# Reshaping a nanobody against steroid Delta-isomerase

Steroid Delta-isomerase, here from Pseudomonadota, is a bacterial enzyme that moves a double bond within steroids. The site in question combines surface loops with helical stretches, including one near the end of the chain.

Target sequence: MTDHLDHLAIKANIQSVTLASEGNKDAWLALYADDAILQDPVGKSPLEESGNGHAGKPAIEAFWDTVIGPSNIQIHVKKRIPSGDRHCAVLQTAINDMGNGKTTEVDMIATYEVDDNGLIKRMSAYWCFDDLMKQMF

Starting nanobody: EVQLVESGGGLVQPGRSLTLSCAASGFTIDLKIMGWYRQAPGKQRELVAAIYSEVAQEADSVKGRFTISRDNAKNSIYLQMNSLRPEDTALYYCARQPGMWFYGPHAVWGQGTQVTVSS

Modelled complex:
Amino acid sequence: MTDHLDHLAIKANIQSVTLASEGNKDAWLALYADDAILQDPVGKSPLEESGNGHAGKPAIEAFWDTVIGPSNIQIHVKKRIPSGDRHCAVLQTAINDMGNGKTTEVDMIATYEVDDNGLIKRMSAYWCFDDLMKQMF
Amino acid sequence: EVQLVESGGGLVQPGRSLTLSCAASGFTIDLKIMGWYRQAPGKQRELVAAIYSEVAQEADSVKGRFTISRDNAKNSIYLQMNSLRPEDTALYYCARQPGMWFYGPHAVWGQGTQVTVSS
């Protein structure tokens, strides 16, 4: 089984999930290009109501501060599929400790597009907010 | 200004019903997580029910008796409280939660409406 560890988009996913689980905000933010777009989830949700995503580093930082930082997130990647030189899709599960004694589990498909320097230009995570809502009690 | 205004509280006998209302202004509730919380004297505030879109959840302590609902046209949420018990006596709050946190520091709170269940 080939892990594609030298592929720039695969490396971006590996670093993103590792740094998020470590709670390392500054290093995680540094993975993103200045004009990057983060969609998490893709589409309209309570986390991003326009459906256009979190555009630029200030918005991506706010996403960290409100979503990732308050939880003790662990992300288990089941499969990574590189496409071309700068893209990948991954099948992964996010497990969040909500800080109230509750743990949630969300399956998703995430896509990464990176620039020539390996910085994330777009990350798009496909998951269902309604499925998360059913676990919040 | 963002505001939540609760109404519908009162003094009722055990076994009776009440409907609480929460009117939101300054934002639309469509894509927000909205909830009802309660605080009895000397107790911590606890989540009673939450709703997002058509997904409603009620705490185990009130499940089967309380139902949260929403009316987007009126920009309001409701708590139907049936089979009321003395232990349901509390100040009931409406809240808007930021993102997916039910107890986060960025919630918007109403002033509360008192429910007293007394024989």

All structures and outcomes here are computed predictions, with nothing measured at the bench. Numbering is sequential along each chain, without an antibody scheme.

Initially, the binder's CDR1 loop lies against target Pro46 and Glu49, CDR2 covers target Phe129, Met133 and Phe137, and CDR3 reaches target Val67, Pro70 and Met136. Each mutant is made from the best design so far and compared with it.

## 1. I33W/G99N

Q: Binder Ile33 in CDR1 touches target Pro46, Phe129 and Met133, while Gly99 in CDR3 grazes target Leu47. If I introduce I33W/G99N, does predicted binding go down?

A: No, it goes up, and both mutations carry forward. Trp33 trades target Met133 for Leu47 and Thr66, and Asn99 meets target Thr66 and Pro70. Target Glu49 loses its salt bridge to binder Lys32 but gains a hydrogen bond from binder Ser53. The larger side chains may fill spare room, though neither can be credited alone.

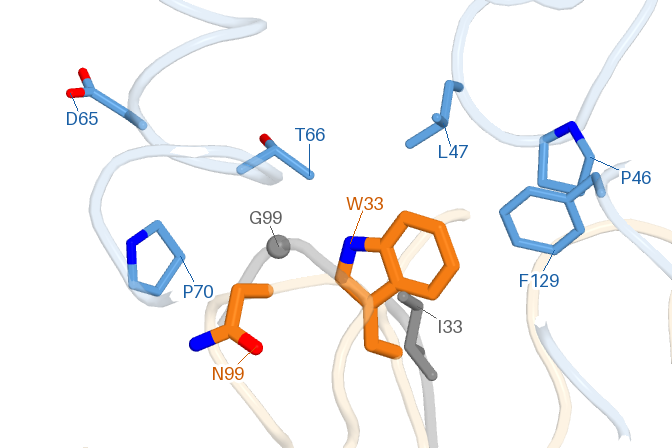
I33W/G99N near target Pro46, Leu47, Thr66 and Pro70 (blue), with old side chains gray, new ones orange and the old binder laid onto the new pose. Here and below, any dashes link polar atoms that lie close in one sampled model; the text follows the consensus of the predictions, so the two can differ.

## 2. M100V

Q: Binder Met100 in CDR3 contacts target Leu47, Thr66, Val67, Phe129 and Leu132, with a backbone-to-backbone hydrogen bond to Thr66. Does M100V tend to improve or spoil binding?

A: It seems to do neither in the prediction, so methionine stays. Valine retains the hydrogen bond and touches target Leu47, Val67 and Phe129, suggesting that methionine's extra reach is dispensable.

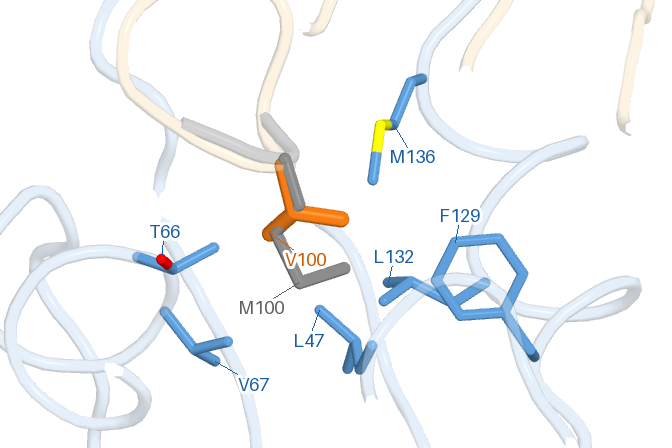
M100V among target Leu47, Thr66, Val67 and Phe129.

## 3. Y52D/E58D

Q: In the binder's CDR2, Tyr52 rests on target Pro46 and Glu58 brushes target Phe137. Is Y52D/E58D a gain or a loss?

A: Seemingly a large loss in predicted binding, and it is discarded. The binder can no longer be placed reliably, so its contacts are unknown. Swapping an aromatic ring for a charge beside nonpolar proline is one plausible cost.

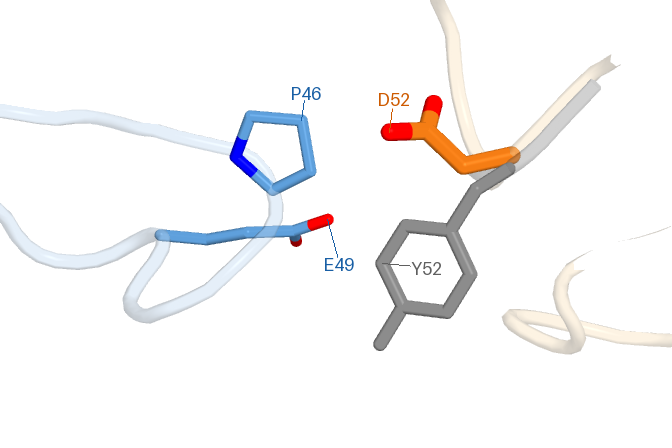
Y52D near target Pro46 and Glu49, with the mutant laid onto the earlier design's pose.

## 4. Q97I/W101F/Y103P

Q: In CDR3, binder Gln97 has no steady contact and Tyr103 touches target Asn100. Binder Trp101 hydrogen-bonds to the target's Val67 backbone amid Pro70, Ser71, Asn96, Leu132 and Met136. What's the call on Q97I/W101F/Y103P: keep, cut or indifferent?

A: Cut; predicted binding worsens sharply, and no trustworthy arrangement emerges. Phenylalanine lacks tryptophan's hydrogen-bonding ring NH, and proline restricts the backbone, so either could unsettle the loop.

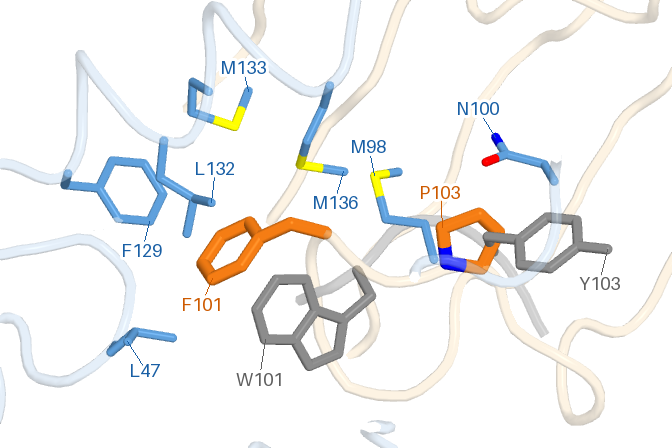
W101F/Y103P near target Met98, Asn100, Leu132 and Met136.

## 5. L31D/W33V/W101F

Q: Binder Leu31 in CDR1 skims target Glu49, Trp33 covers target Pro46, Leu47, Thr66 and Phe129, and Trp101 bonds to target Val67. Where does L31D/W33V/W101F stand against the best design so far?

A: Far behind in predicted binding, so it is dropped. Its position on the target is uncertain. Shrinking two tryptophans probably sacrifices packing, and the aspartate may repel target Glu49.

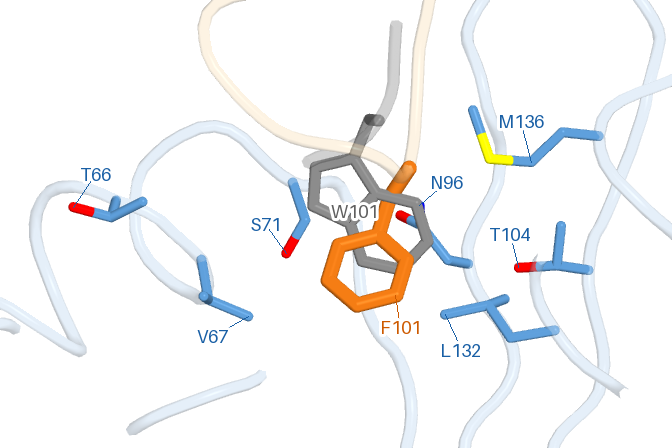
W101F amid target Val67, Ser71, Asn96 and Leu132.

## 6. Y103W

Q: Binder Tyr103 in CDR3 leans on Asn100 in a target loop. Is Y103W likely to harm binding?

A: No, it is predicted to help, and this becomes the best design so far. Trp103 touches the same asparagine, so the contacts don't explain the gain. Its broader ring may simply cover that loop better.

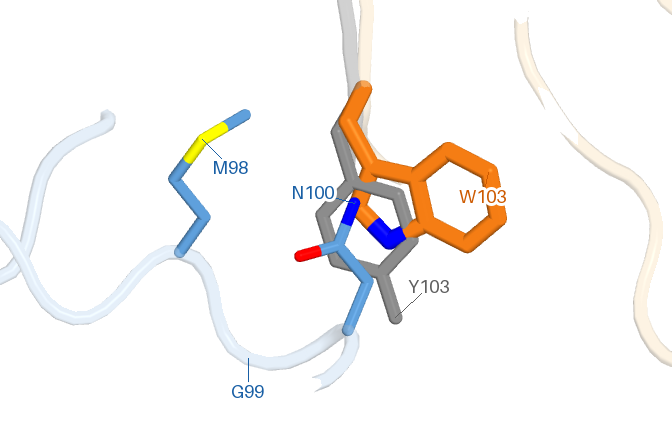
Y103W beside target Met98, Gly99 and Asn100.

## 7. S53N/E54K/W101Y

Q: In CDR2, binder Ser53 hydrogen-bonds to target Glu49 and Glu54 has no stable partner. Binder Trp101 bonds to target Val67. If I introduce S53N/E54K/W101Y, does predicted binding go down?

A: Yes, steeply, and the mutant is set aside. Asn53 preserves the bond to target Glu49, which Lys54 hardly reaches. Tyr101 loses the Val67 bond and contact with target Pro70, making it the likeliest culprit: its hydroxyl apparently cannot stand in for tryptophan's NH.

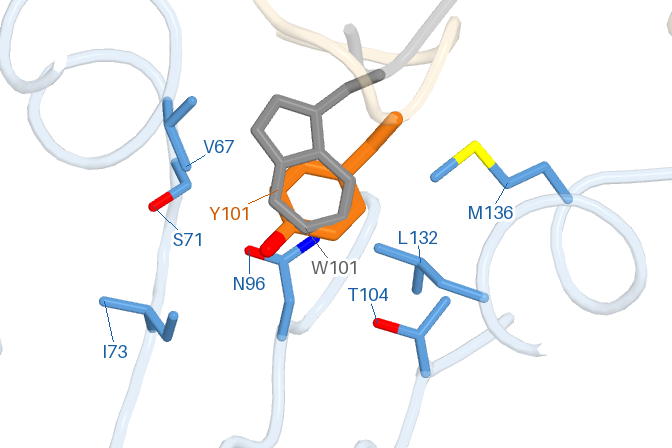
W101Y among target Val67, Ser71, Asn96 and Met136.

## 8. L31D/F102V

Q: Binder Leu31 just reaches target Glu49, and Phe102 in CDR3 sits against target Met133. Does L31D/F102V tend to improve or spoil binding?

A: It spoils predicted binding badly and is rejected. Asp31 makes no lasting contact, Val102 moves to target Ser71, and binder Trp33 leaves target Pro46, Leu47 and Thr66. The binder appears to shift, perhaps because the phenylalanine ring normally braces it against the helix.

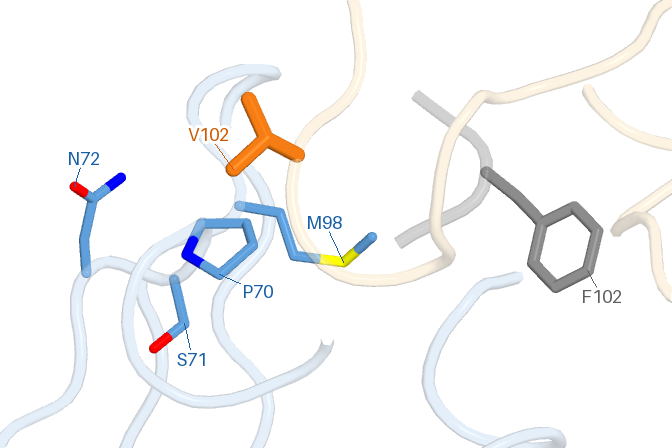
F102V near target Pro70, Ser71 and Met98, with the old binder laid onto the new pose.

## 9. W33F/Y52I/V55W

Q: Binder Trp33 spans target Pro46, Leu47, Thr66 and Phe129, while CDR2's Tyr52 and Val55 both touch that proline. Is W33F/Y52I/V55W a gain or a loss?

A: Seemingly a gain in predicted binding, and all three carry forward. Phe33 keeps target Leu47 and Thr66, and Ile52 keeps target Pro46. Trp55 spreads over target Pro46, Phe129 and Met133 and hydrogen-bonds to target Asp130. A large ring with one polar NH plausibly suits this oily patch with an acidic edge, and the two smaller residues may make room for it.

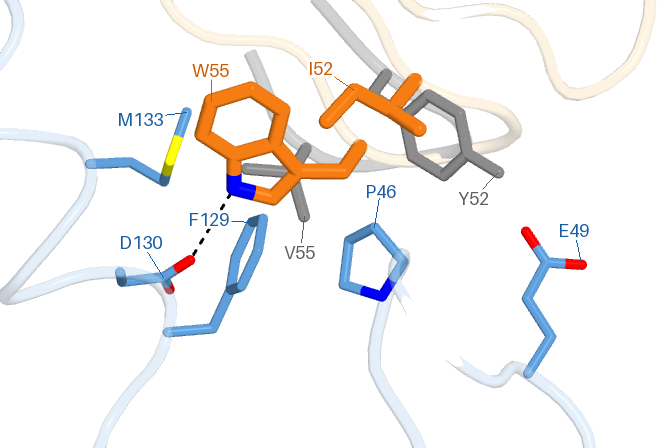
Y52I/V55W beside target Pro46, Phe129, Asp130 and Met133.

## 10. S53Y/E54S/A59W

Q: In CDR2, binder Ser53 bonds to target Glu49, binder Glu54 grazes it, and Ala59 touches target Phe137. Keep, cut or indifferent on S53Y/E54S/A59W?

A: Cut; modelled binding is far worse. Tyr53 moves to target Pro46 and Leu47, while Ser54's backbone bonds to target Glu49. Trp59 still touches target Phe137, but binder Gln57 loses that ring and Trp55 loses its bond to target Asp130. Crowding from the added bulk is a possible cause.

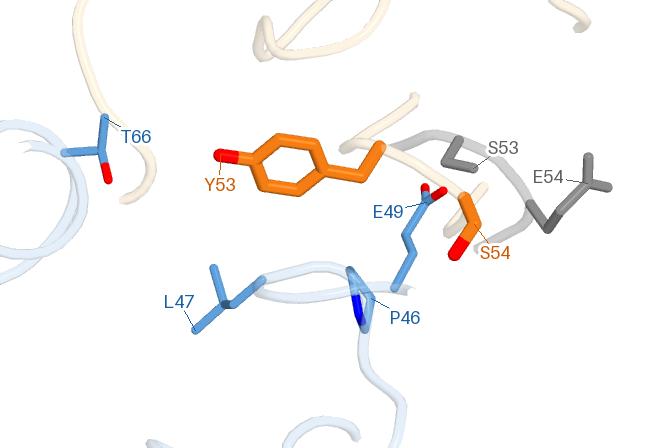
S53Y/E54S near target Pro46, Leu47 and Glu49.

## 11. I52Y/W101F

Q: Binder Ile52 contacts target Pro46, and Trp101 bonds to the target's Val67 backbone. Where does I52Y/W101F stand against the best design so far?

A: Behind in predicted binding, so neither mutation stays. Tyr52 only brushes the proline. Phe101 occupies much the same pocket without the hydrogen bond, and binder Met100 loses its bond to target Thr66. Since earlier designs accommodate Tyr52, suspicion falls mainly on W101F.

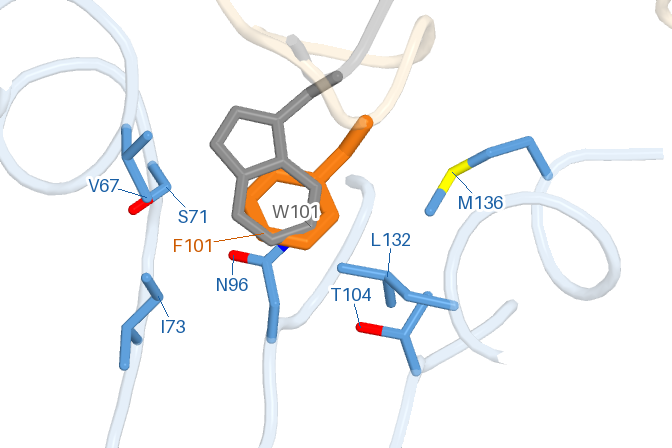
W101F among target Val67, Ser71, Ile73 and Leu132.

## 12. Q57V

Q: Binder Gln57 in CDR2 lies against target Phe137. Is Q57V likely to harm binding?

A: Yes, it is predicted to be harmful, so glutamine remains. Valine still touches the ring, but CDR3 rearranges: Met100 loses its bond to target Thr66, and Phe102 leaves target Met133 for Met98 and Gly99. The short, branched side chain may alter how the whole binder sits.

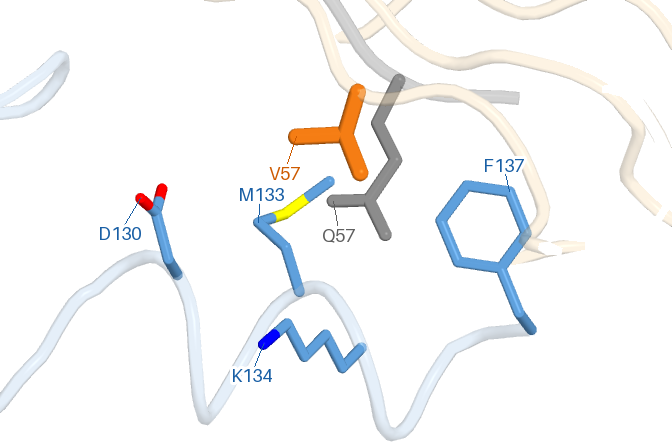
Q57V beside target Met133, Lys134 and Phe137.

## 13. L31I/N99G/F102K

Q: Binder Leu31 now has no steady partner, Asn99 touches target Thr66 and Pro70, and Phe102 meets target Met133. If I introduce L31I/N99G/F102K, does predicted binding go down?

A: Yes, it falls a long way, and the mutant is discarded. Ile31 and Gly99 hold no contacts, Lys102 merely skims target Pro70 and Met98, and Met100's bond to target Thr66 disappears. A flexible glycine and a charge replacing a ring probably loosen CDR3.

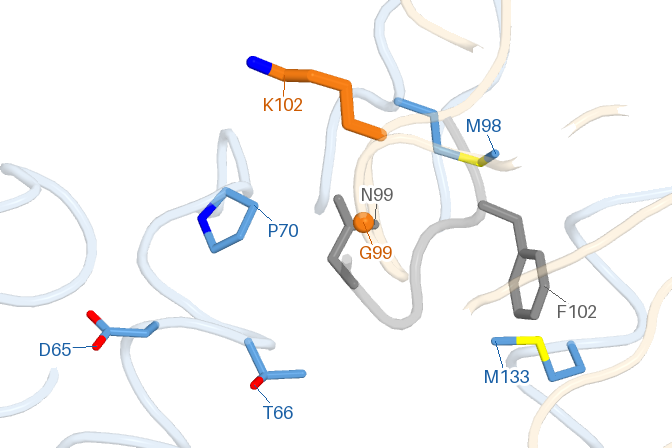
N99G/F102K near target Thr66, Pro70, Met98 and Met133.

## 14. F33Y/S53T

Q: Binder Phe33 rests on target Leu47 and Thr66, and Ser53 bonds to target Glu49. Does F33Y/S53T tend to improve or spoil binding?

A: It tends to spoil it in the prediction, and is not kept. Thr53 preserves the hydrogen bond, but Tyr33 loses target Leu47 and scarcely meets Thr66, whose bond to binder Met100 also goes. The added hydroxyl may fit poorly beside the nonpolar leucine.

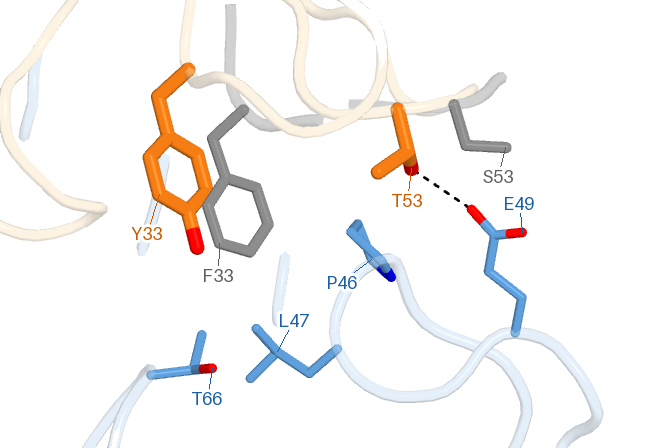
F33Y/S53T near target Leu47, Glu49 and Thr66.

## 15. S53Q/Q57R/P98E

Q: Binder Ser53 bonds to target Glu49, Gln57 touches target Phe137, and CDR3's Pro98 grazes target Asp65 and Thr66. Is S53Q/Q57R/P98E a gain or a loss?

A: Seemingly a wash for predicted binding, so the design is unchanged. Gln53 bonds to the target's Pro46 backbone instead, and Glu98 stays peripheral. Arg57 touches target Lys134 and Phe137 and forms a salt bridge with target Asp130. Such bridges often repay little more than the cost of shedding water, which may apply here.

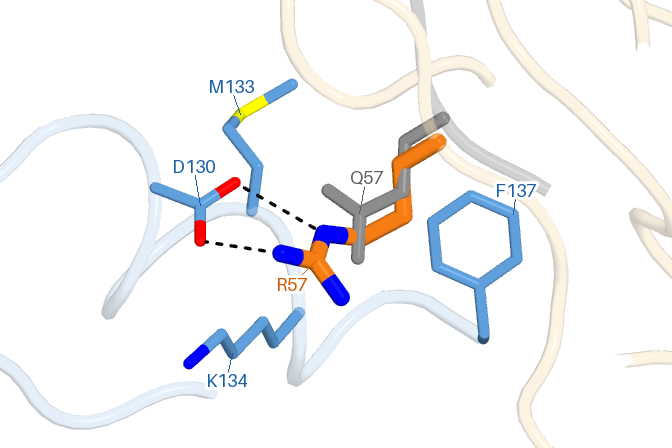
Q57R beside target Asp130, Lys134 and Phe137.

## 16. L31F/F33M/S53Y

Q: Binder Leu31 lacks a steady contact, Phe33 touches target Leu47 and Thr66, and Ser53 bonds to target Glu49. Keep, cut or indifferent on L31F/F33M/S53Y?

A: Indifferent; computed binding is flat, and nothing carries forward. Phe31 finds no partner, Met33 retains only target Thr66, and Tyr53 lies against target Glu49. That packing may offset the lost hydrogen bond.

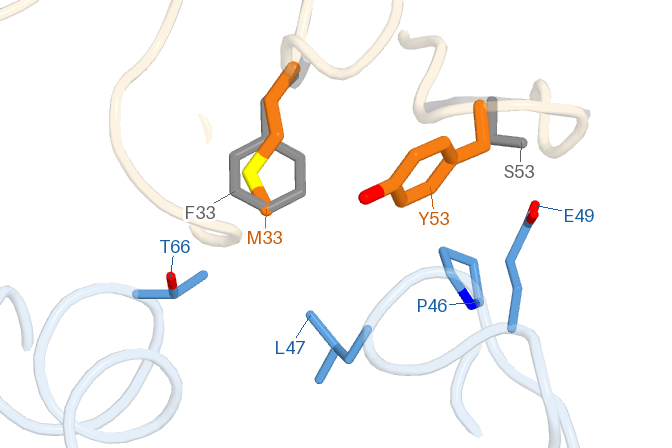
F33M/S53Y near target Leu47, Glu49 and Thr66.

## What this target wants from a binder

The best design overall is mutant 9, carrying I33F/Y52I/V55W/G99N/Y103W relative to the start. It is predicted to bind far better than the starting nanobody, with a confidently modelled interface.

Final sequence: EVQLVESGGGLVQPGRSLTLSCAASGFTIDLKFMGWYRQAPGKQRELVAAIISEWAQEADSVKGRFTISRDNAKNSIYLQMNSLRPEDTALYYCARQPNMWFWGPHAVWGQGTQVTVSS

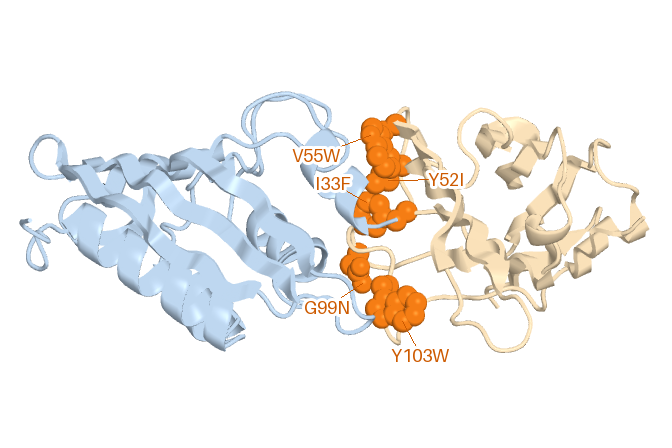
The final complex, with the target pale blue, the binder pale orange and side chains that differ from the start as orange spheres.

In the binder's CDR3, the predictions favor Trp101, which combines broad packing with a hydrogen bond to the target's Val67 backbone. Every mutant replacing it fares worse, though none changes it alone. They also favor Asn99 against target Thr66 and Pro70, Phe102 against target Met133, and tryptophan over tyrosine at 103, the only gain traced to a single mutation. Binder position 100 bonds through its backbone and accepts methionine or valine.

In CDR1 and CDR2, the predictions favor hydrophobic side chains at 33 and 52, together with Trp55 bridging target Pro46 and the helix bearing Phe129. Binder position 57 seems to suit a long polar side chain, while 53 can vary in some combinations.

The predictions argue against valine at binder position 57 and smaller rings at 101. With less certainty, because the mutations come in groups, they also discourage aspartate at 52, tyrosine at 33, tryptophan at 59 and removing the ring at 102.